Student: The target is the HEPN domain-containing protein pEK499-p136, from Bacteroidota: MGIENGRYDIELIKRTKKLIETYDGVFNLTLLMNSVLSLIVLPQQHNSRIRKLAFMNQNLDEIPEINFVINSPHFQFDPRNFNYDLKNLLNRIRNGISHQRIEAISEDNKWKGIVIEDYDRNNNLGLHLELTTSQVRNLAFYIAEKYLEEVGELEANAKPTYDF

The starting design is a 79-residue minibinder: HPSFAEAVFRFRGLELVTEAYERGVISKAIFERLKKKSKSANALIFFDFAFELIKKAGELSPEEVEKLYEKFEKILEKQ

This is the structural model for those sequences.
Amino acid sequence: MGIENGRYDIELIKRTKKLIETYDGVFNLTLLMNSVLSLIVLPQQHNSRIRKLAFMNQNLDEIPEINFVINSPHFQFDPRNFNYDLKNLLNRIRNGISHQRIEAISEDNKWKGIVIEDYDRNNNLGLHLELTTSQVRNLAFYIAEKYLEEVGELEANAKPTYDF
Amino acid sequence: HPSFAEAVFRFRGLELVTEAYERGVISKAIFERLKKKSKSANALIFFDFAFELIKKAGELSPEEVEKLYEKFEKILEKQ
């Protein structure tokens, strides 16, 4: 017996956020990085494949909680013929990840940050984004929180009927 | 048809179970049973159990791990 598909998305976001919050550095780097990135990718996929999410239409200049993204070193984001908004930024981030143009920056086996790039089919750079670990986490948590506010019934999210 | 989120729960749960085994939290026998369960168990319950193993890493005796595993199986039977 499973949860309905929409509720699985909500529960995945909640549990992944909790996993990241609980992380004490004993997880391998890949697990932690993939968990953080899934908080970005799942809401982007929801917006693209299920239904449009209003928070995705925010102009990037008007989101103070994540200003560090557009102020990051060497930041380049070309929306082409699209709006300068969170939706189109996340589309390019997702493309960079799916085309394996993401590199983890590590030092002494600790995750320090990431670099993500996305190119169009003419090989023109459309996104260059460098974030520290804390900045990637803050971006992911912002997106997760806005997602849960828009599609979740936060008050109606009862604890599971089981406890370990 | 498993949903994308359901598949991610199974995969993420399996990653956590594997980490628990690599850290010595669970025996090879329990690890092999959990790998089989990852294919059929309720994905959310499987993930939550895997997460519990990691949260309690270093706090559980082998006997306590066995009891926790038995509880997991009983919960699966109810759901």

Where do they meet?

Tutor: The binder's helix 1 lies against a helical face of the target that includes Y8, L12, L31 and L42. Helix 3 reaches target R15 and, together with helix 4, surrounds Y162 and F164 in the target's tail. All structures and outcomes here are computed, and none is measured.

Student: What does the binder mutation F9L do?

Tutor: It is predicted to improve binding greatly. In helix 1, phenylalanine touches target Y8, E11, L12 and R15, whereas leucine keeps only L12. Binder D48 also shifts its hydrogen bond to the backbone of target Y162. A smaller side chain may let the helices settle better, though the contacts alone don't explain so large a gain. This candidate becomes the parent sequence.

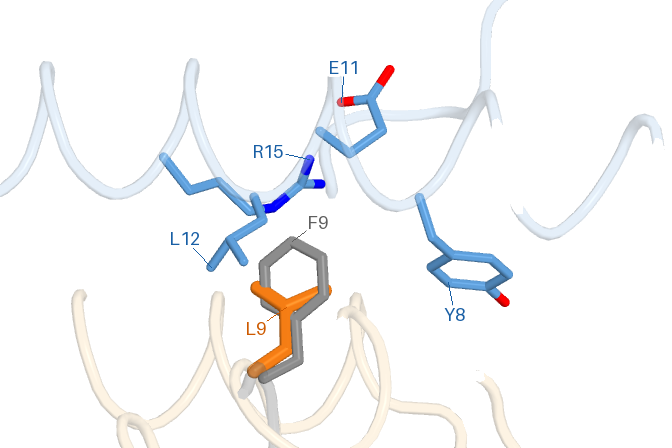
F9L beside target Y8, E11, L12 and R15, with the old side chain gray, the new one orange and target residues blue. These views use one predicted model apiece and draw its polar contacts as dashes; some don't hold up in repeat predictions, and the text doesn't count them.

Student: And F72M, in helix 4?

Tutor: That is predicted to be harmless, with no real gain. Methionine rests against target F164 as phenylalanine does, so a flexible hydrophobic side chain seems to serve as well as a ring. The parent sequence keeps F72.

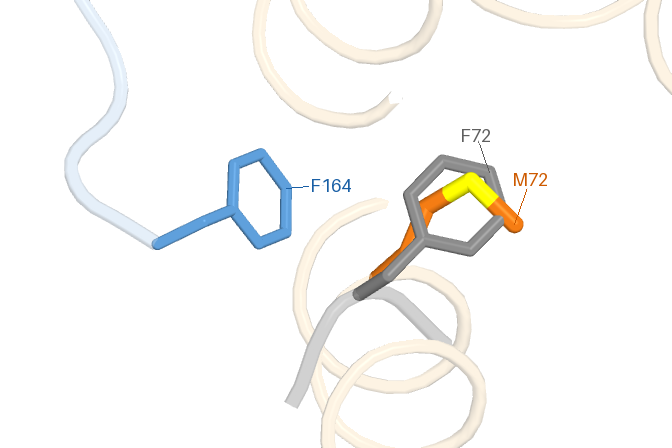
F72M next to target F164.

Student: How does D48E fare?

Tutor: It is predicted to be severely damaging. The helix 3 aspartate forms a salt bridge with target R15, hydrogen-bonds to the Y162 backbone and touches F164. With glutamate, no reliable bound arrangement emerges. The charge is unchanged, so the extra length probably spoils the fit. D48 stays.

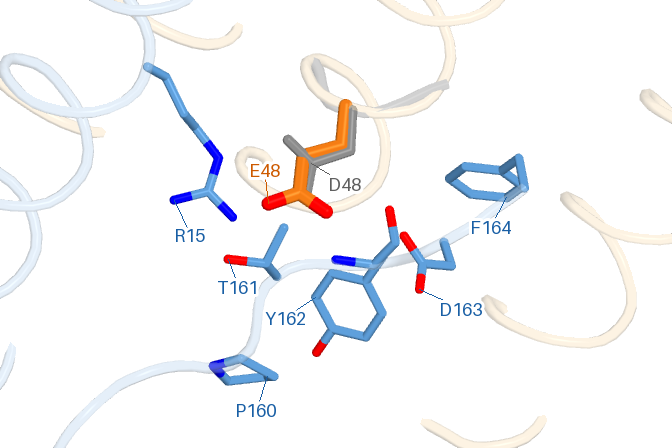
D48E laid onto the earlier design's pose, near target R15, Y162 and F164.

Student: What about E52W, also in helix 3?

Tutor: This mutation is predicted to be very harmful and is dropped. Tryptophan touches target F164 as glutamate does, but binder K71 loses its hydrogen bond to the target D163 backbone. The bulky ring may disturb how the tail sits.

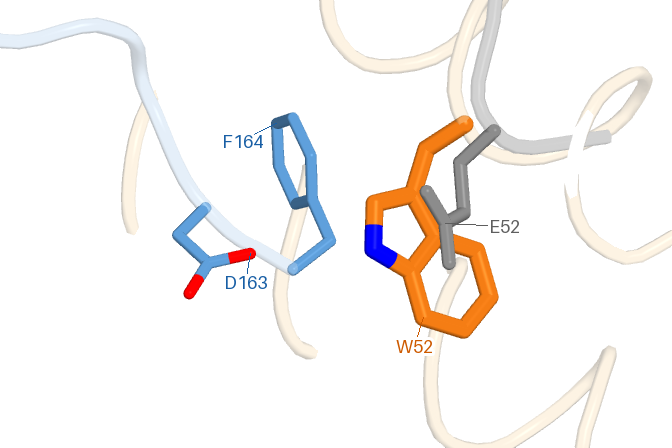
E52W with target D163 and F164.

Student: What happens with R12Q, in helix 1?

Tutor: The candidate is predicted to be advantageous and becomes the parent sequence. Arginine lies against target L19 and L31. Glutamine keeps L31 and hydrogen-bonds to target T16 and S35, while binder F11 gains contact with target T30 and N34. A neutral amide, able to both donate and accept hydrogen bonds, appears well matched to those hydroxyls.

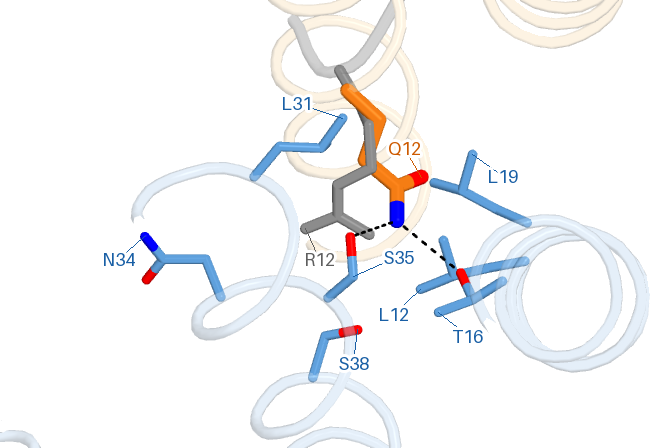
R12Q among target T16, L19, L31 and S35.

Student: And A5G?

Tutor: It is predicted to impair binding, so A5 remains. Alanine's methyl group nestles against target Y8 and L12, which glycine hardly reaches. Losing that packing is a likely cause, and glycine may also loosen helix 1.

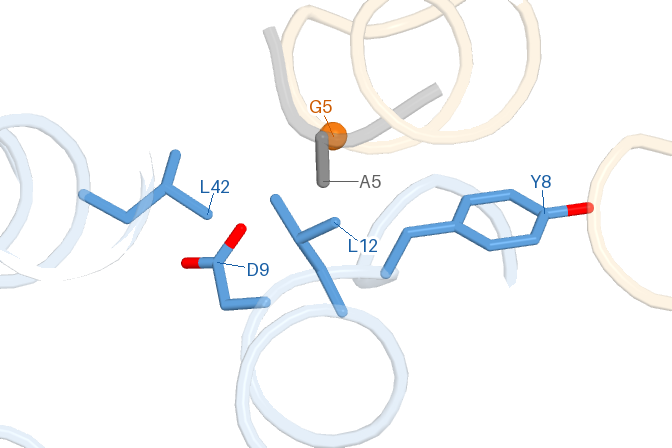
A5G near target Y8 and L12.

Student: What if F4I/Q12S/R23N are made together?

Tutor: The combination is predicted to be highly damaging and is set aside. All lie in helix 1. Phenylalanine sits against target V41 and L42, but isoleucine only grazes L42 and Q45. Serine loses glutamine's hydrogen bonds to target T16 and S35. Binder position 23 goes from marginal contact to nothing lasting. The first two changes look costlier, but this candidate cannot separate them.

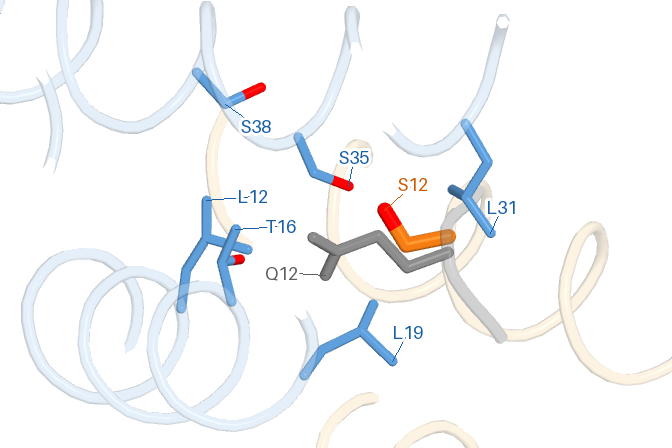
Q12S with target T16, L31 and S35.

Student: How about L44V/E52Q/Q79E?

Tutor: Together they are predicted to be helpful, and all enter the parent sequence. Valine in helix 3 retains leucine's contacts with target Y8, E11 and Y162, giving up R15 and K159. Glutamine at 52 still touches target F164 and adds a hydrogen bond to its backbone. At the binder's end, glutamate hydrogen-bonds to target Y162, which Q79 only brushes. The new bonds may secure the tail, but no single mutation can take the credit.

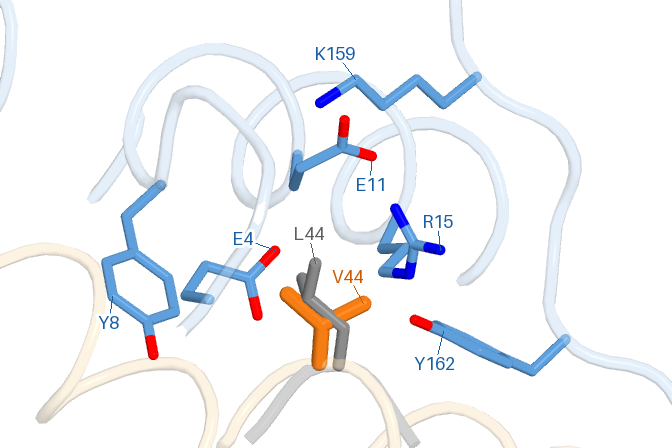
L44V near target Y8, E11, R15, K159 and Y162.

Student: What does D48H do?

Tutor: A large loss of binding is predicted, and D48 is retained. The complex no longer has a dependable predicted structure. Histidine is bulkier and lacks the negative charge, so it presumably cannot reproduce aspartate's link between target R15 and the Y162 backbone.

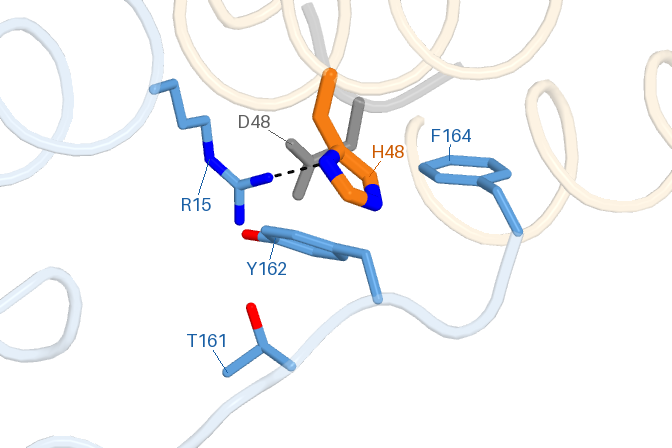
D48H beside target R15, T161, Y162 and F164.

Student: And V44E?

Tutor: That is predicted to be harmful, so valine stays. Glutamate gains a salt bridge with target K159 and touches R15, but loses Y162 and brings negative charge close to target E11. Binder D48 also packs less against R15. Repulsion and altered packing plausibly outweigh the new bridge.

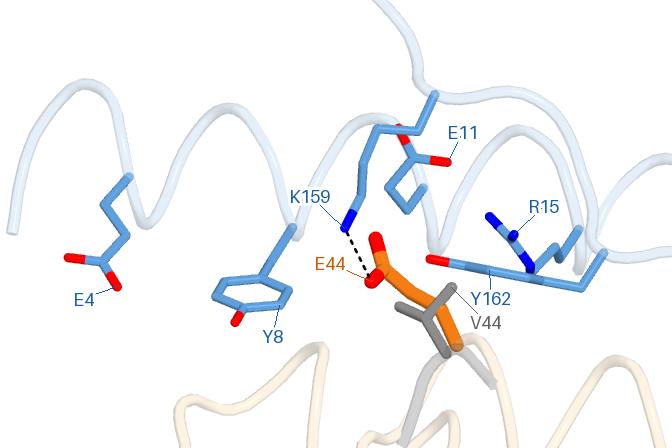
V44E among target Y8, E11, R15, K159 and Y162.

Student: What comes of V8A/D48T/E79D?

Tutor: This candidate is predicted to impair binding severely and is discarded. No trustworthy arrangement is found, so there are no new contacts to compare. In the parent sequence, V8 meets target L12 and S38, D48 pairs with R15, and E79 bonds to Y162. Other results make D48T a suspect, but shortening the other side chains could contribute.

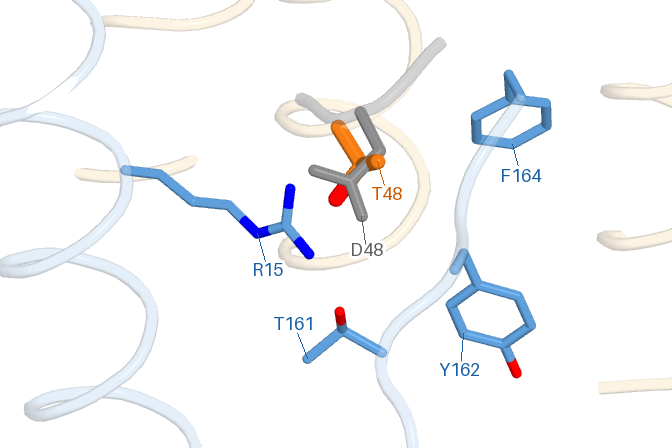
D48T with target R15, T161, Y162 and F164.

Student: How does E6L fare, in helix 1?

Tutor: It is predicted to be tolerated, leaving the parent sequence as it is. Both side chains touch target Y8, suggesting that this contact needs no charge and gains little from extra hydrophobicity.

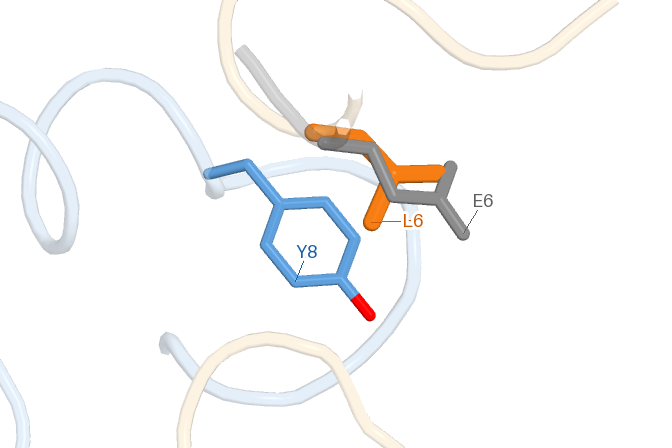
E6L next to target Y8.

Student: And A5R?

Tutor: Arginine is predicted to be very damaging there, so it is not kept. Alanine fits against target Y8 and L12, while the mutant cannot be placed with any certainty. The space is probably too tight for a long, charged side chain.

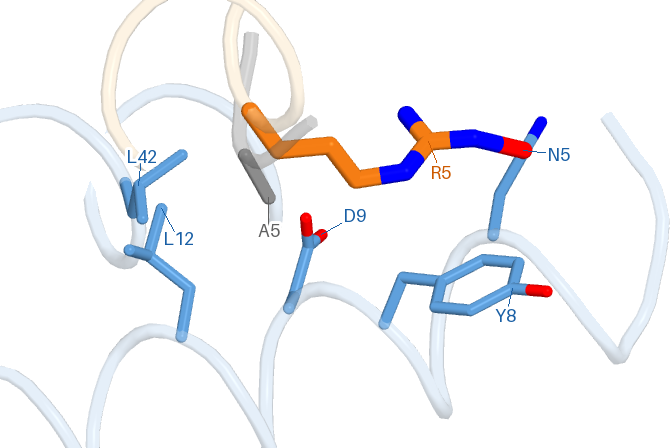
A5R near target Y8, D9, L12 and L42.

Student: What about Q52E/V65A/L68K?

Tutor: The set is predicted to be harmless but no improvement, and is not carried forward. Glutamate at 52 loses the hydrogen bond to the target F164 backbone and sits near the like-charged D163. In helix 4, lysine at 68 trades leucine's packing on F164 for a bond to its backbone, while position 65 has no lasting target contact either way. Gains and losses may cancel.

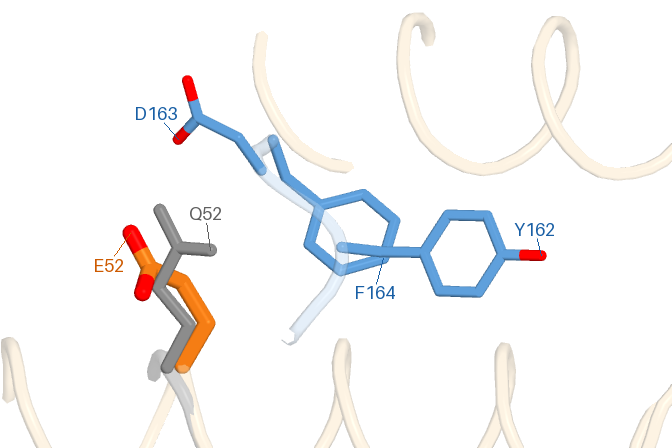
Q52E beside target Y162, D163 and F164.

Student: What does F4V do?

Tutor: It is predicted to impair binding greatly, and F4 stays. The ring spans target S38, V41, L42 and Q45, whereas valine reaches only L42. Binder V8 and F11 also lose contacts, so the large side chain seems to help seat helix 1.

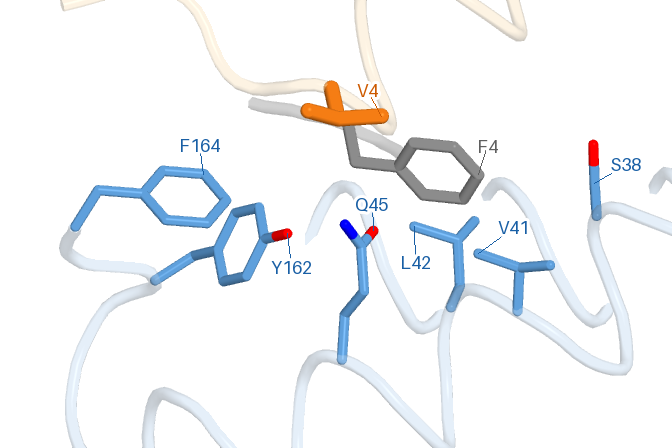
F4V with target S38, V41, L42 and Q45.

Student: Which design comes out best overall?

Tutor: The one carrying F9L/R12Q/L44V/E52Q/Q79E, whose interface is modelled confidently and which is predicted to bind far better than the start: HPSFAEAVLRFQGLELVTEAYERGVISKAIFERLKKKSKSANAVIFFDFAFQLIKKAGELSPEEVEKLYEKFEKILEKE

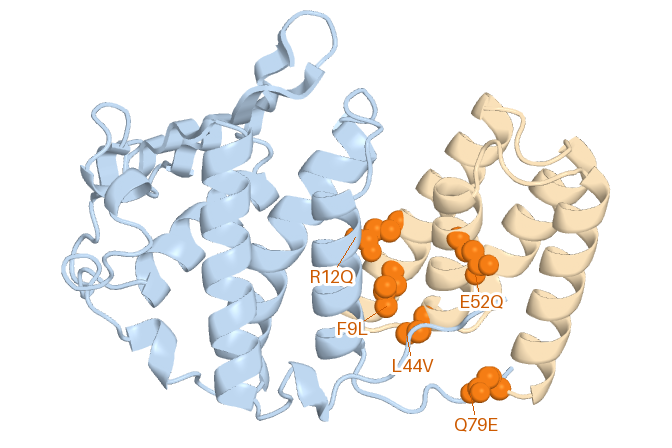
The whole final complex, with the target pale blue, the binder pale orange and side chains that differ from the start as orange spheres.

Student: So what does this target want from a binder?

Tutor: Along binder helix 1, the predictions favor a large aromatic at 4 against target V41 and L42, alanine at 5 against Y8 and L12, leucine over phenylalanine at 9, and glutamine at 12 to bond with T16 and S35.

In helix 3, they favor aspartate at 48, linking target R15 to the Y162 backbone, and a hydrophobic residue at 44. Around the target's tail, they favor hydrophobic packing from binder I45, F49, F72 and I75, with hydrogen-bonding partners such as Q52 and E79, although those two are supported only as part of a group. Binder positions 6 and 72 allow some variation.

They argue against replacing binder D48, even with glutamate, and against a small side chain at 4, glycine or arginine at 5, tryptophan at 52, or a negative charge at 44 beside target E11.